# Molecular recognition of RatA by a helical minibinder

The target is the ribosome association toxin RatA from Cellvibrionales.

Target sequence: MAKAITVVRPYALEKSEMWKIISEPRNLENFHPFCKSNIPILWCGEGSVDELTYLNERVFKREFHNWFEGDGYDLSFIGEKTMAEVSWRIENDNEGCSVRITIDPRFMPFSTLLLRPIVRLYIHKKLESYLHSVLEGLEYFAINRQKVNPNQFGKNSWFS

Starting binder sequence: SEDEAILAYFDSPDFAEYEIERDGLFGLVFDYEQTGTVDEDELLAMMEDHVDRLIAAFEEWKKQ

All structures and outcomes described here are model predictions, not experimental results.

## The surface around target Tyr122

The first mutant changes Val51 to Met in binder helix 3. I would call it a heavy loss in predicted binding, so the starting design remains the reference, the best design so far. Valine rests against target Arg116 and Val119, whereas methionine keeps Val119, leaves Arg116 and reaches Tyr122. The site may suit a compact, branched side chain better than a long, flexible one.

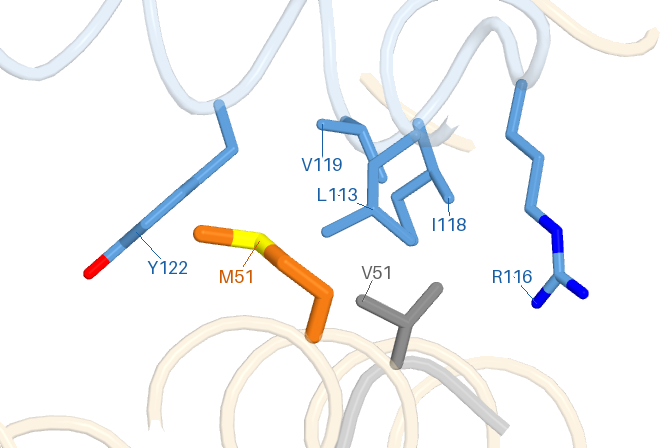
Binder Val51 to Met near target Arg116, Val119 and Tyr122, with the old side chain gray, the new one orange and target residues blue. Only one of the repeated predictions is pictured each time, with dashes for its possible hydrogen bonds; the text follows the consensus of the predictions, so the two can differ.

For the Phe26 to Arg mutant, in helix 2, predicted affinity falls steeply. The phenyl ring lies against target Tyr122 and Trp158, but the arginine cannot be placed with confidence. Exchanging a ring for a charge probably forfeits the nonpolar packing these aromatic neighbors offer.

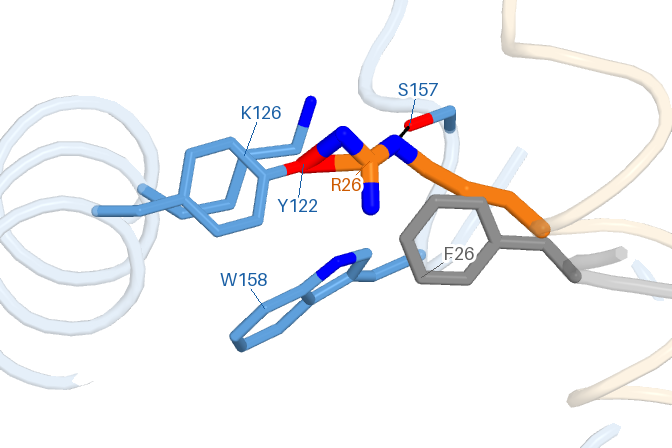
Binder Phe26 to Arg with target Tyr122 and Trp158.

With Arg22 to Phe, one turn earlier, predicted affinity improves, and this mutant becomes the reference. Arginine has no stable partner on the target, while phenylalanine settles against target Tyr122. Binder Glu19 also moves against that ring, giving up its salt bridge to target Lys126, and binder Asp23 gains a hydrogen bond to target Trp158. Fuller burial of the tyrosine plausibly outweighs the lost ion pair.

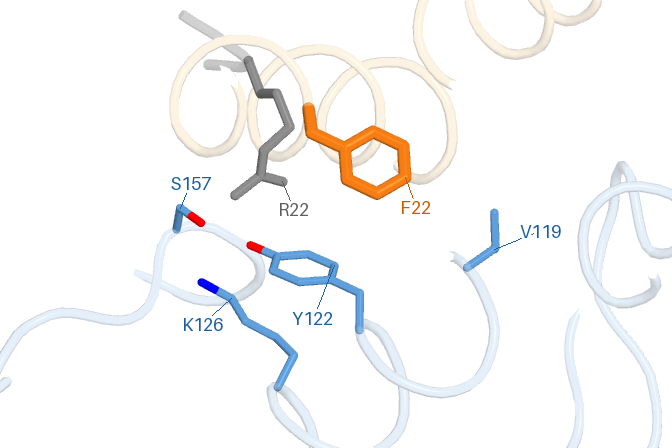
Binder Arg22 to Phe with target Val119, Tyr122 and Lys126.

## The target loops at Lys81 and Pro109

Glu33 to Tyr, in helix 2, counts as a winner for predicted binding and is carried forward. Glutamate lies along the target loop from Gly79 to Thr82, forming hydrogen bonds there. Tyrosine bonds backbone to backbone with target Glu80 and Lys81, packs against Lys81, Thr82, Met83, Phe107 and Phe110, and forms a hydrogen bond to the Arg106 backbone. A large ring with a polar tip seems well suited to spanning the two loops.

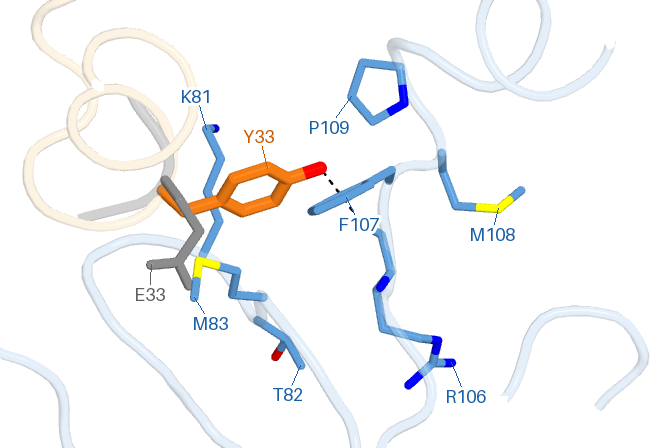
Binder Glu33 to Tyr with target Lys81, Met83, Arg106 and Phe107, the old binder overlaid on the new pose.

For Glu40 to Asn, in helix 3, computed affinity drops, and the reference stands. Glutamate leans on target Pro109, which the shorter asparagine only grazes. Binder Tyr32 also loses its hold on target Pro109 and Phe110, so side-chain length may help keep this corner seated.

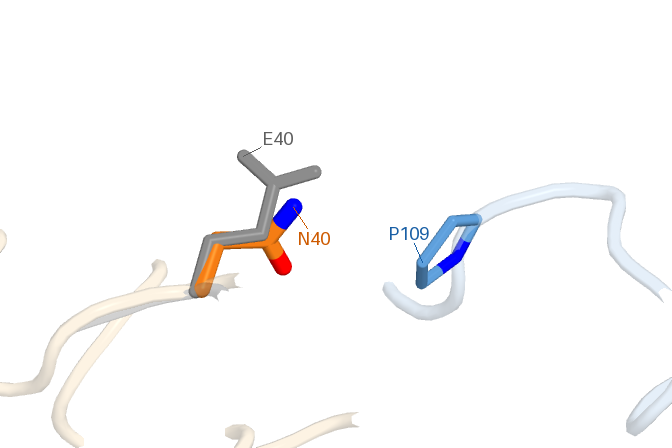
Binder Glu40 to Asn beside target Pro109.

## Binder helices 1 and 2

The next mutant combines Phe10 to Val in helix 1 with Phe15 to Arg and Asp23 to Gln in helix 2. Its predicted affinity is greatly diminished. Phe10 covers target Ile118, Leu121, Tyr122 and Lys125, of which valine retains only Lys125. Arg15 lacks the contact Phe15 makes with target Tyr122. Gln23 merely brushes target Ser157, whereas aspartate forms hydrogen bonds to Tyr122, Ser157 and Trp158 and a salt bridge to Lys126. All three mutations withdraw contacts from the tyrosine, but their individual costs cannot be separated.

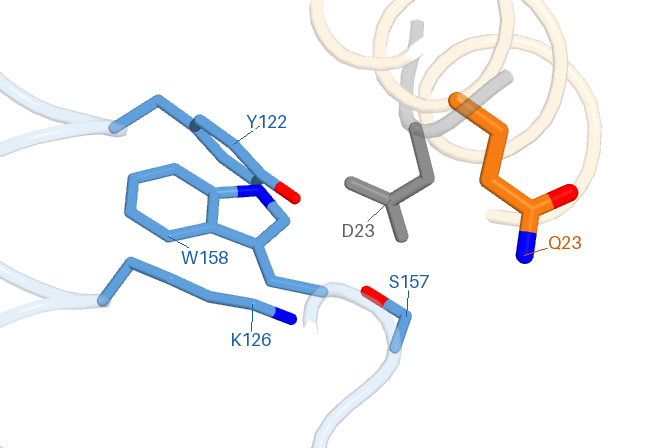
Binder Asp23 to Gln with target Tyr122, Lys126, Ser157 and Trp158.

I would call Ile6 to Thr, in helix 1, about neutral for predicted binding, and the reference keeps isoleucine. Threonine loses target Pro117 but still meets Ile118 and Leu121. Its branched shape and methyl group apparently preserve enough of the fit.

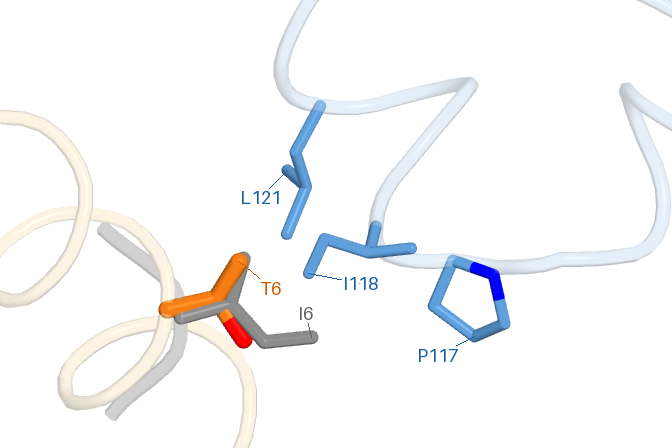
Binder Ile6 to Thr with target Pro117, Ile118 and Leu121.

For Thr35 to Pro, in helix 2, modelled affinity declines. Both residues scarcely reach target Glu80, so direct contacts do not explain the result. Proline restricts the backbone and lacks an amide hydrogen, which may disturb the preceding turn, where binder Tyr32 parts from target Lys81 and Phe110.

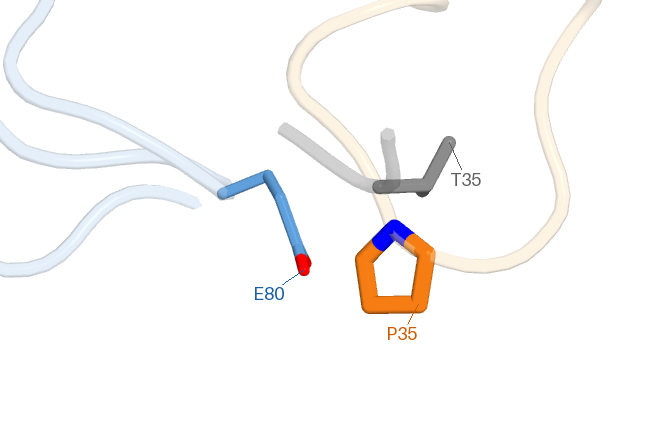
Binder Thr35 to Pro near target Glu80.

Ile6 to Asp leaves predicted affinity lower than that of the reference. Where isoleucine packs against target Pro117, Ile118 and Leu121, aspartate makes only glancing contact with the latter two. Taken with the threonine mutant, this suggests that the nonpolar patch tolerates a hydroxyl more readily than a charge, which is costly to strip of water.

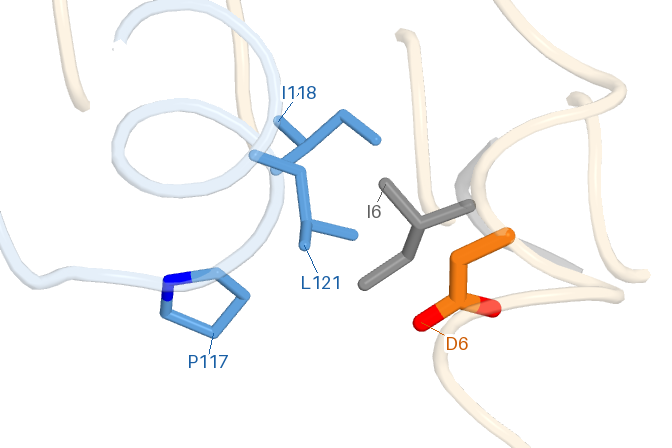
Binder Ile6 to Asp with target Pro117, Ile118 and Leu121.

## The aromatic side chains of the binder

Phe22 to Tyr rates as a loser for predicted binding. In the current reference, phenylalanine touches both target Val119 and Tyr122, while tyrosine keeps only Tyr122. The added hydroxyl may fit poorly beside the nonpolar valine.

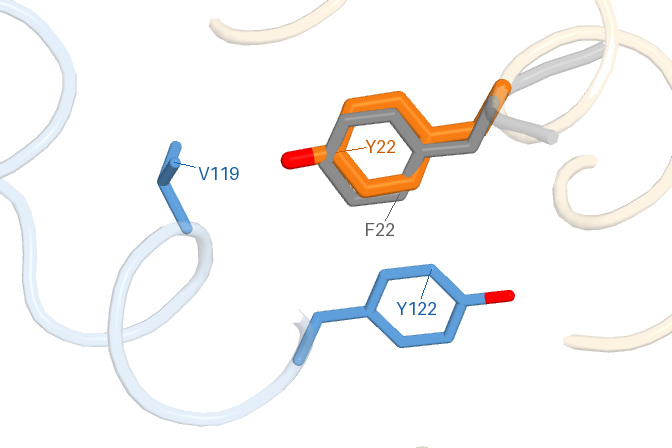
Binder Phe22 to Tyr with target Val119 and Tyr122.

For Phe22 to Arg, which restores the starting residue, expected affinity falls sharply. Arginine holds neither target Val119 nor Tyr122, and neighboring binder Asp23 loses its bonds to target Lys126 and Trp158. The three residues tried here point to a preference for an unsubstituted, nonpolar ring.

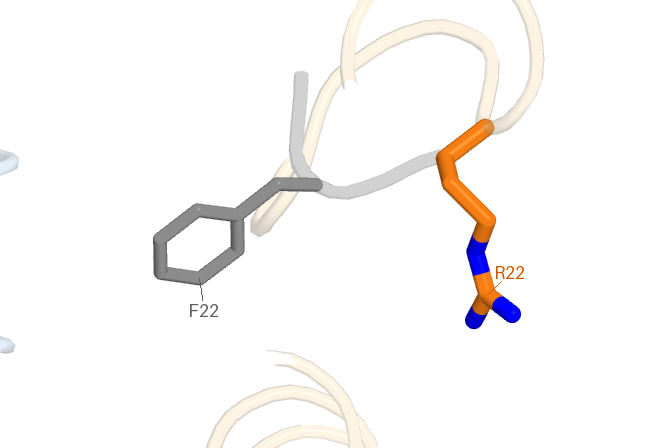
Binder Phe22 to Arg, the old binder overlaid on the new pose, with no target residue close enough to be drawn.

With Phe26 to Asn, predicted affinity is diminished. Phenylalanine spans target Tyr122, Ile123 and Trp158, but asparagine reaches only Trp158, and binder Phe22 slips off target Val119 and Tyr122. Both polar replacements at position 26 thus fare poorly, suggesting that its ring supports a larger hydrophobic cluster.

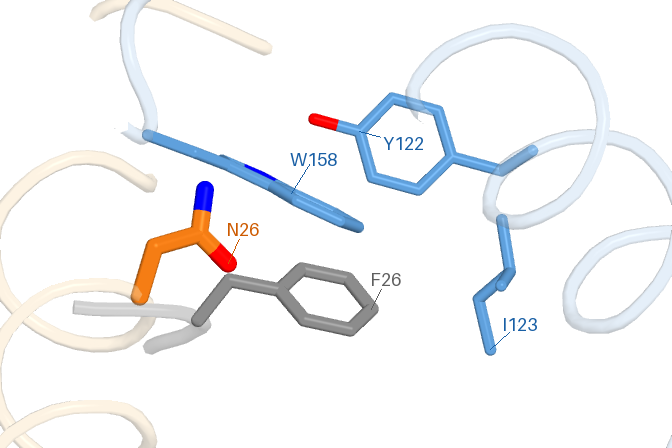
Binder Phe26 to Asn with target Tyr122, Ile123 and Trp158.

Another mutant joins Phe10 to Trp, Tyr33 to Lys and Glu48 to Asp, one in each helix. I would call it a severe loss in predicted binding. Trp10 retains target Tyr122 and Lys125 but leaves Ile118 and Leu121. Lys33 touches only target Glu80, abandoning the tyrosine's network across two loops. The shorter Asp48 loses glutamate's salt bridge to target Arg116. Position 33 gives up the most contacts, although any of the three mutations could contribute.

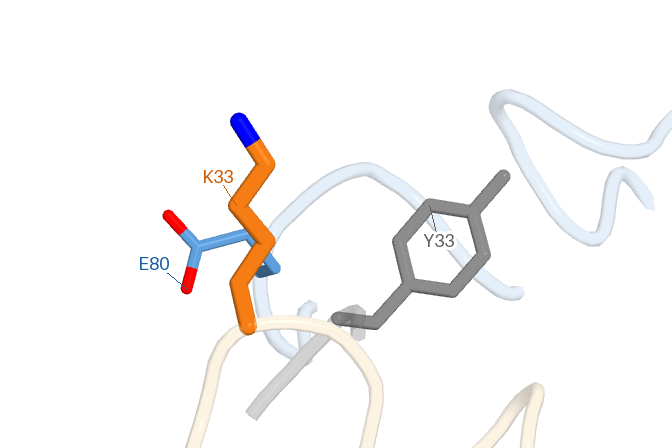
Binder Tyr33 to Lys near target Glu80, the old binder overlaid on the new pose.

## The target strand at Arg58 and nearby loops

For the mutant combining Ile20 to Lys and Gln34 to Glu in helix 2 with Leu54 to Ile in helix 3, predicted affinity rises, and all three mutations enter the reference. Neither residue at position 20 engages the target steadily, and both residues at 54 rest on target Ile118. Glu34 preserves glutamine's hydrogen bonds to the backbones of target Val59 and Glu80, gives up packing on Val59, and adds a salt bridge to Arg58. That charge pairing is a plausible contributor, but no mutant tests it alone.

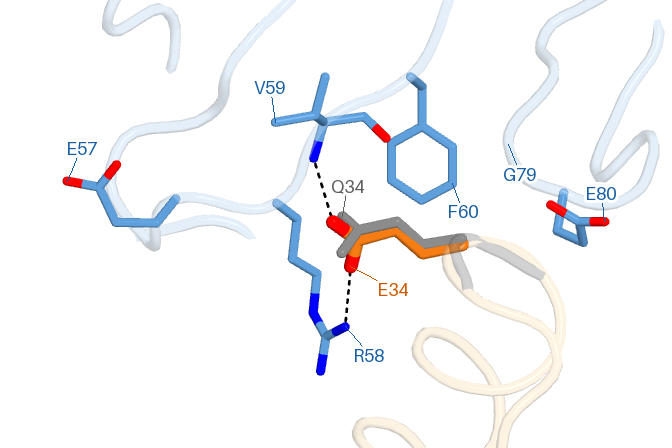
Binder Gln34 to Glu with target Arg58, Val59, Phe60 and Glu80.

With Tyr32 to Asp, in helix 2, computed affinity is much reduced. Tyrosine lies against target Lys81, Pro109 and Phe110, whereas aspartate finds no lasting partner, even with a lysine nearby. The site appears to need a broad packing surface more than a complementary charge.

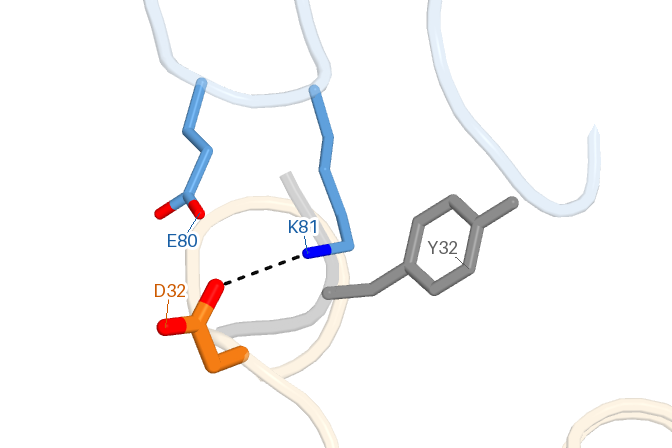
Binder Tyr32 to Asp with target Glu80 and Lys81.

Phe30 to Leu, also in helix 2, is roughly neutral for predicted binding and is not adopted. Leucine maintains the ring's contacts with target Arg58, Met83 and Trp158 and adds Phe159. Hydrophobic bulk seems sufficient here, without aromaticity.

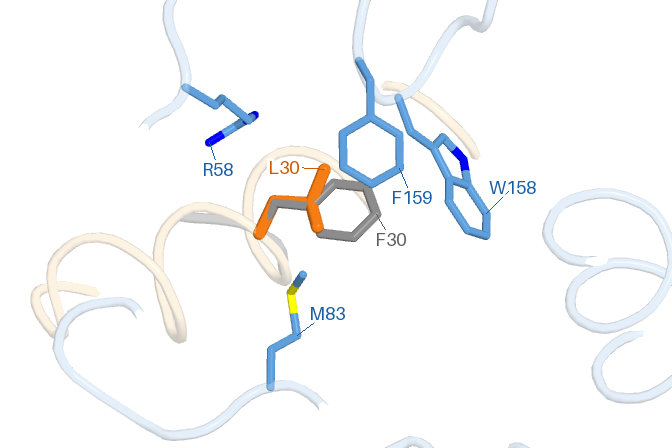
Binder Phe30 to Leu with target Arg58, Met83, Trp158 and Phe159.

## The interface as a whole

The best design carries Ile20 to Lys, Arg22 to Phe, Glu33 to Tyr, Gln34 to Glu and Leu54 to Ile. It is predicted to bind far better than the starting design, with a confidently modelled interface.

Final binder sequence: SEDEAILAYFDSPDFAEYEKEFDGLFGLVFDYYETGTVDEDELLAMMEDHVDRIIAAFEEWKKQ

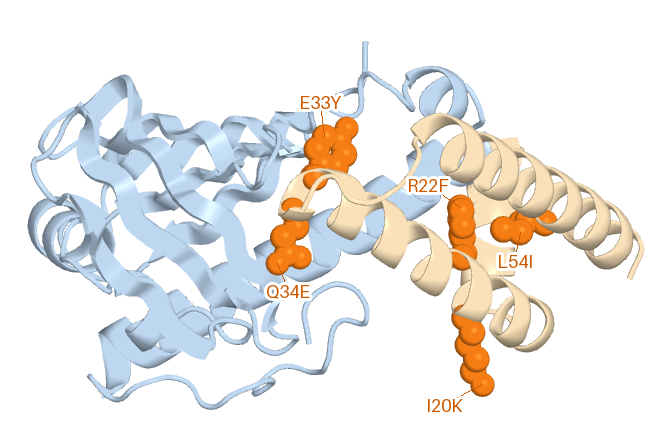
The final complex, with the target pale blue, the binder pale orange and side chains that differ from the start as orange spheres.

The predictions favor a binder that surrounds target Tyr122 with nonpolar rings. Phenylalanine is preferred at binder positions 22 and 26, with Phe10 and Phe15 alongside, though these two are changed only in combination with other mutations. At the target loops around Lys81 and Phe110, the favored residues are tyrosines at binder positions 32 and 33, with glutamate rather than asparagine at 40. Binder position 51 prefers compact valine to methionine, position 6 accepts isoleucine or threonine, and position 30 accepts phenylalanine or leucine.

Acidic binder residues complete the modelled interface: Asp23 forms hydrogen bonds to target Tyr122, Ser157 and Trp158, Glu34 pairs with target Arg58, and Asp52 with target Arg116, although none is tested on its own. The predictions disfavor charges at binder packing positions 6, 22, 26 and 32, a hydroxyl on the ring at 22, a small polar residue at 26, and proline at 35.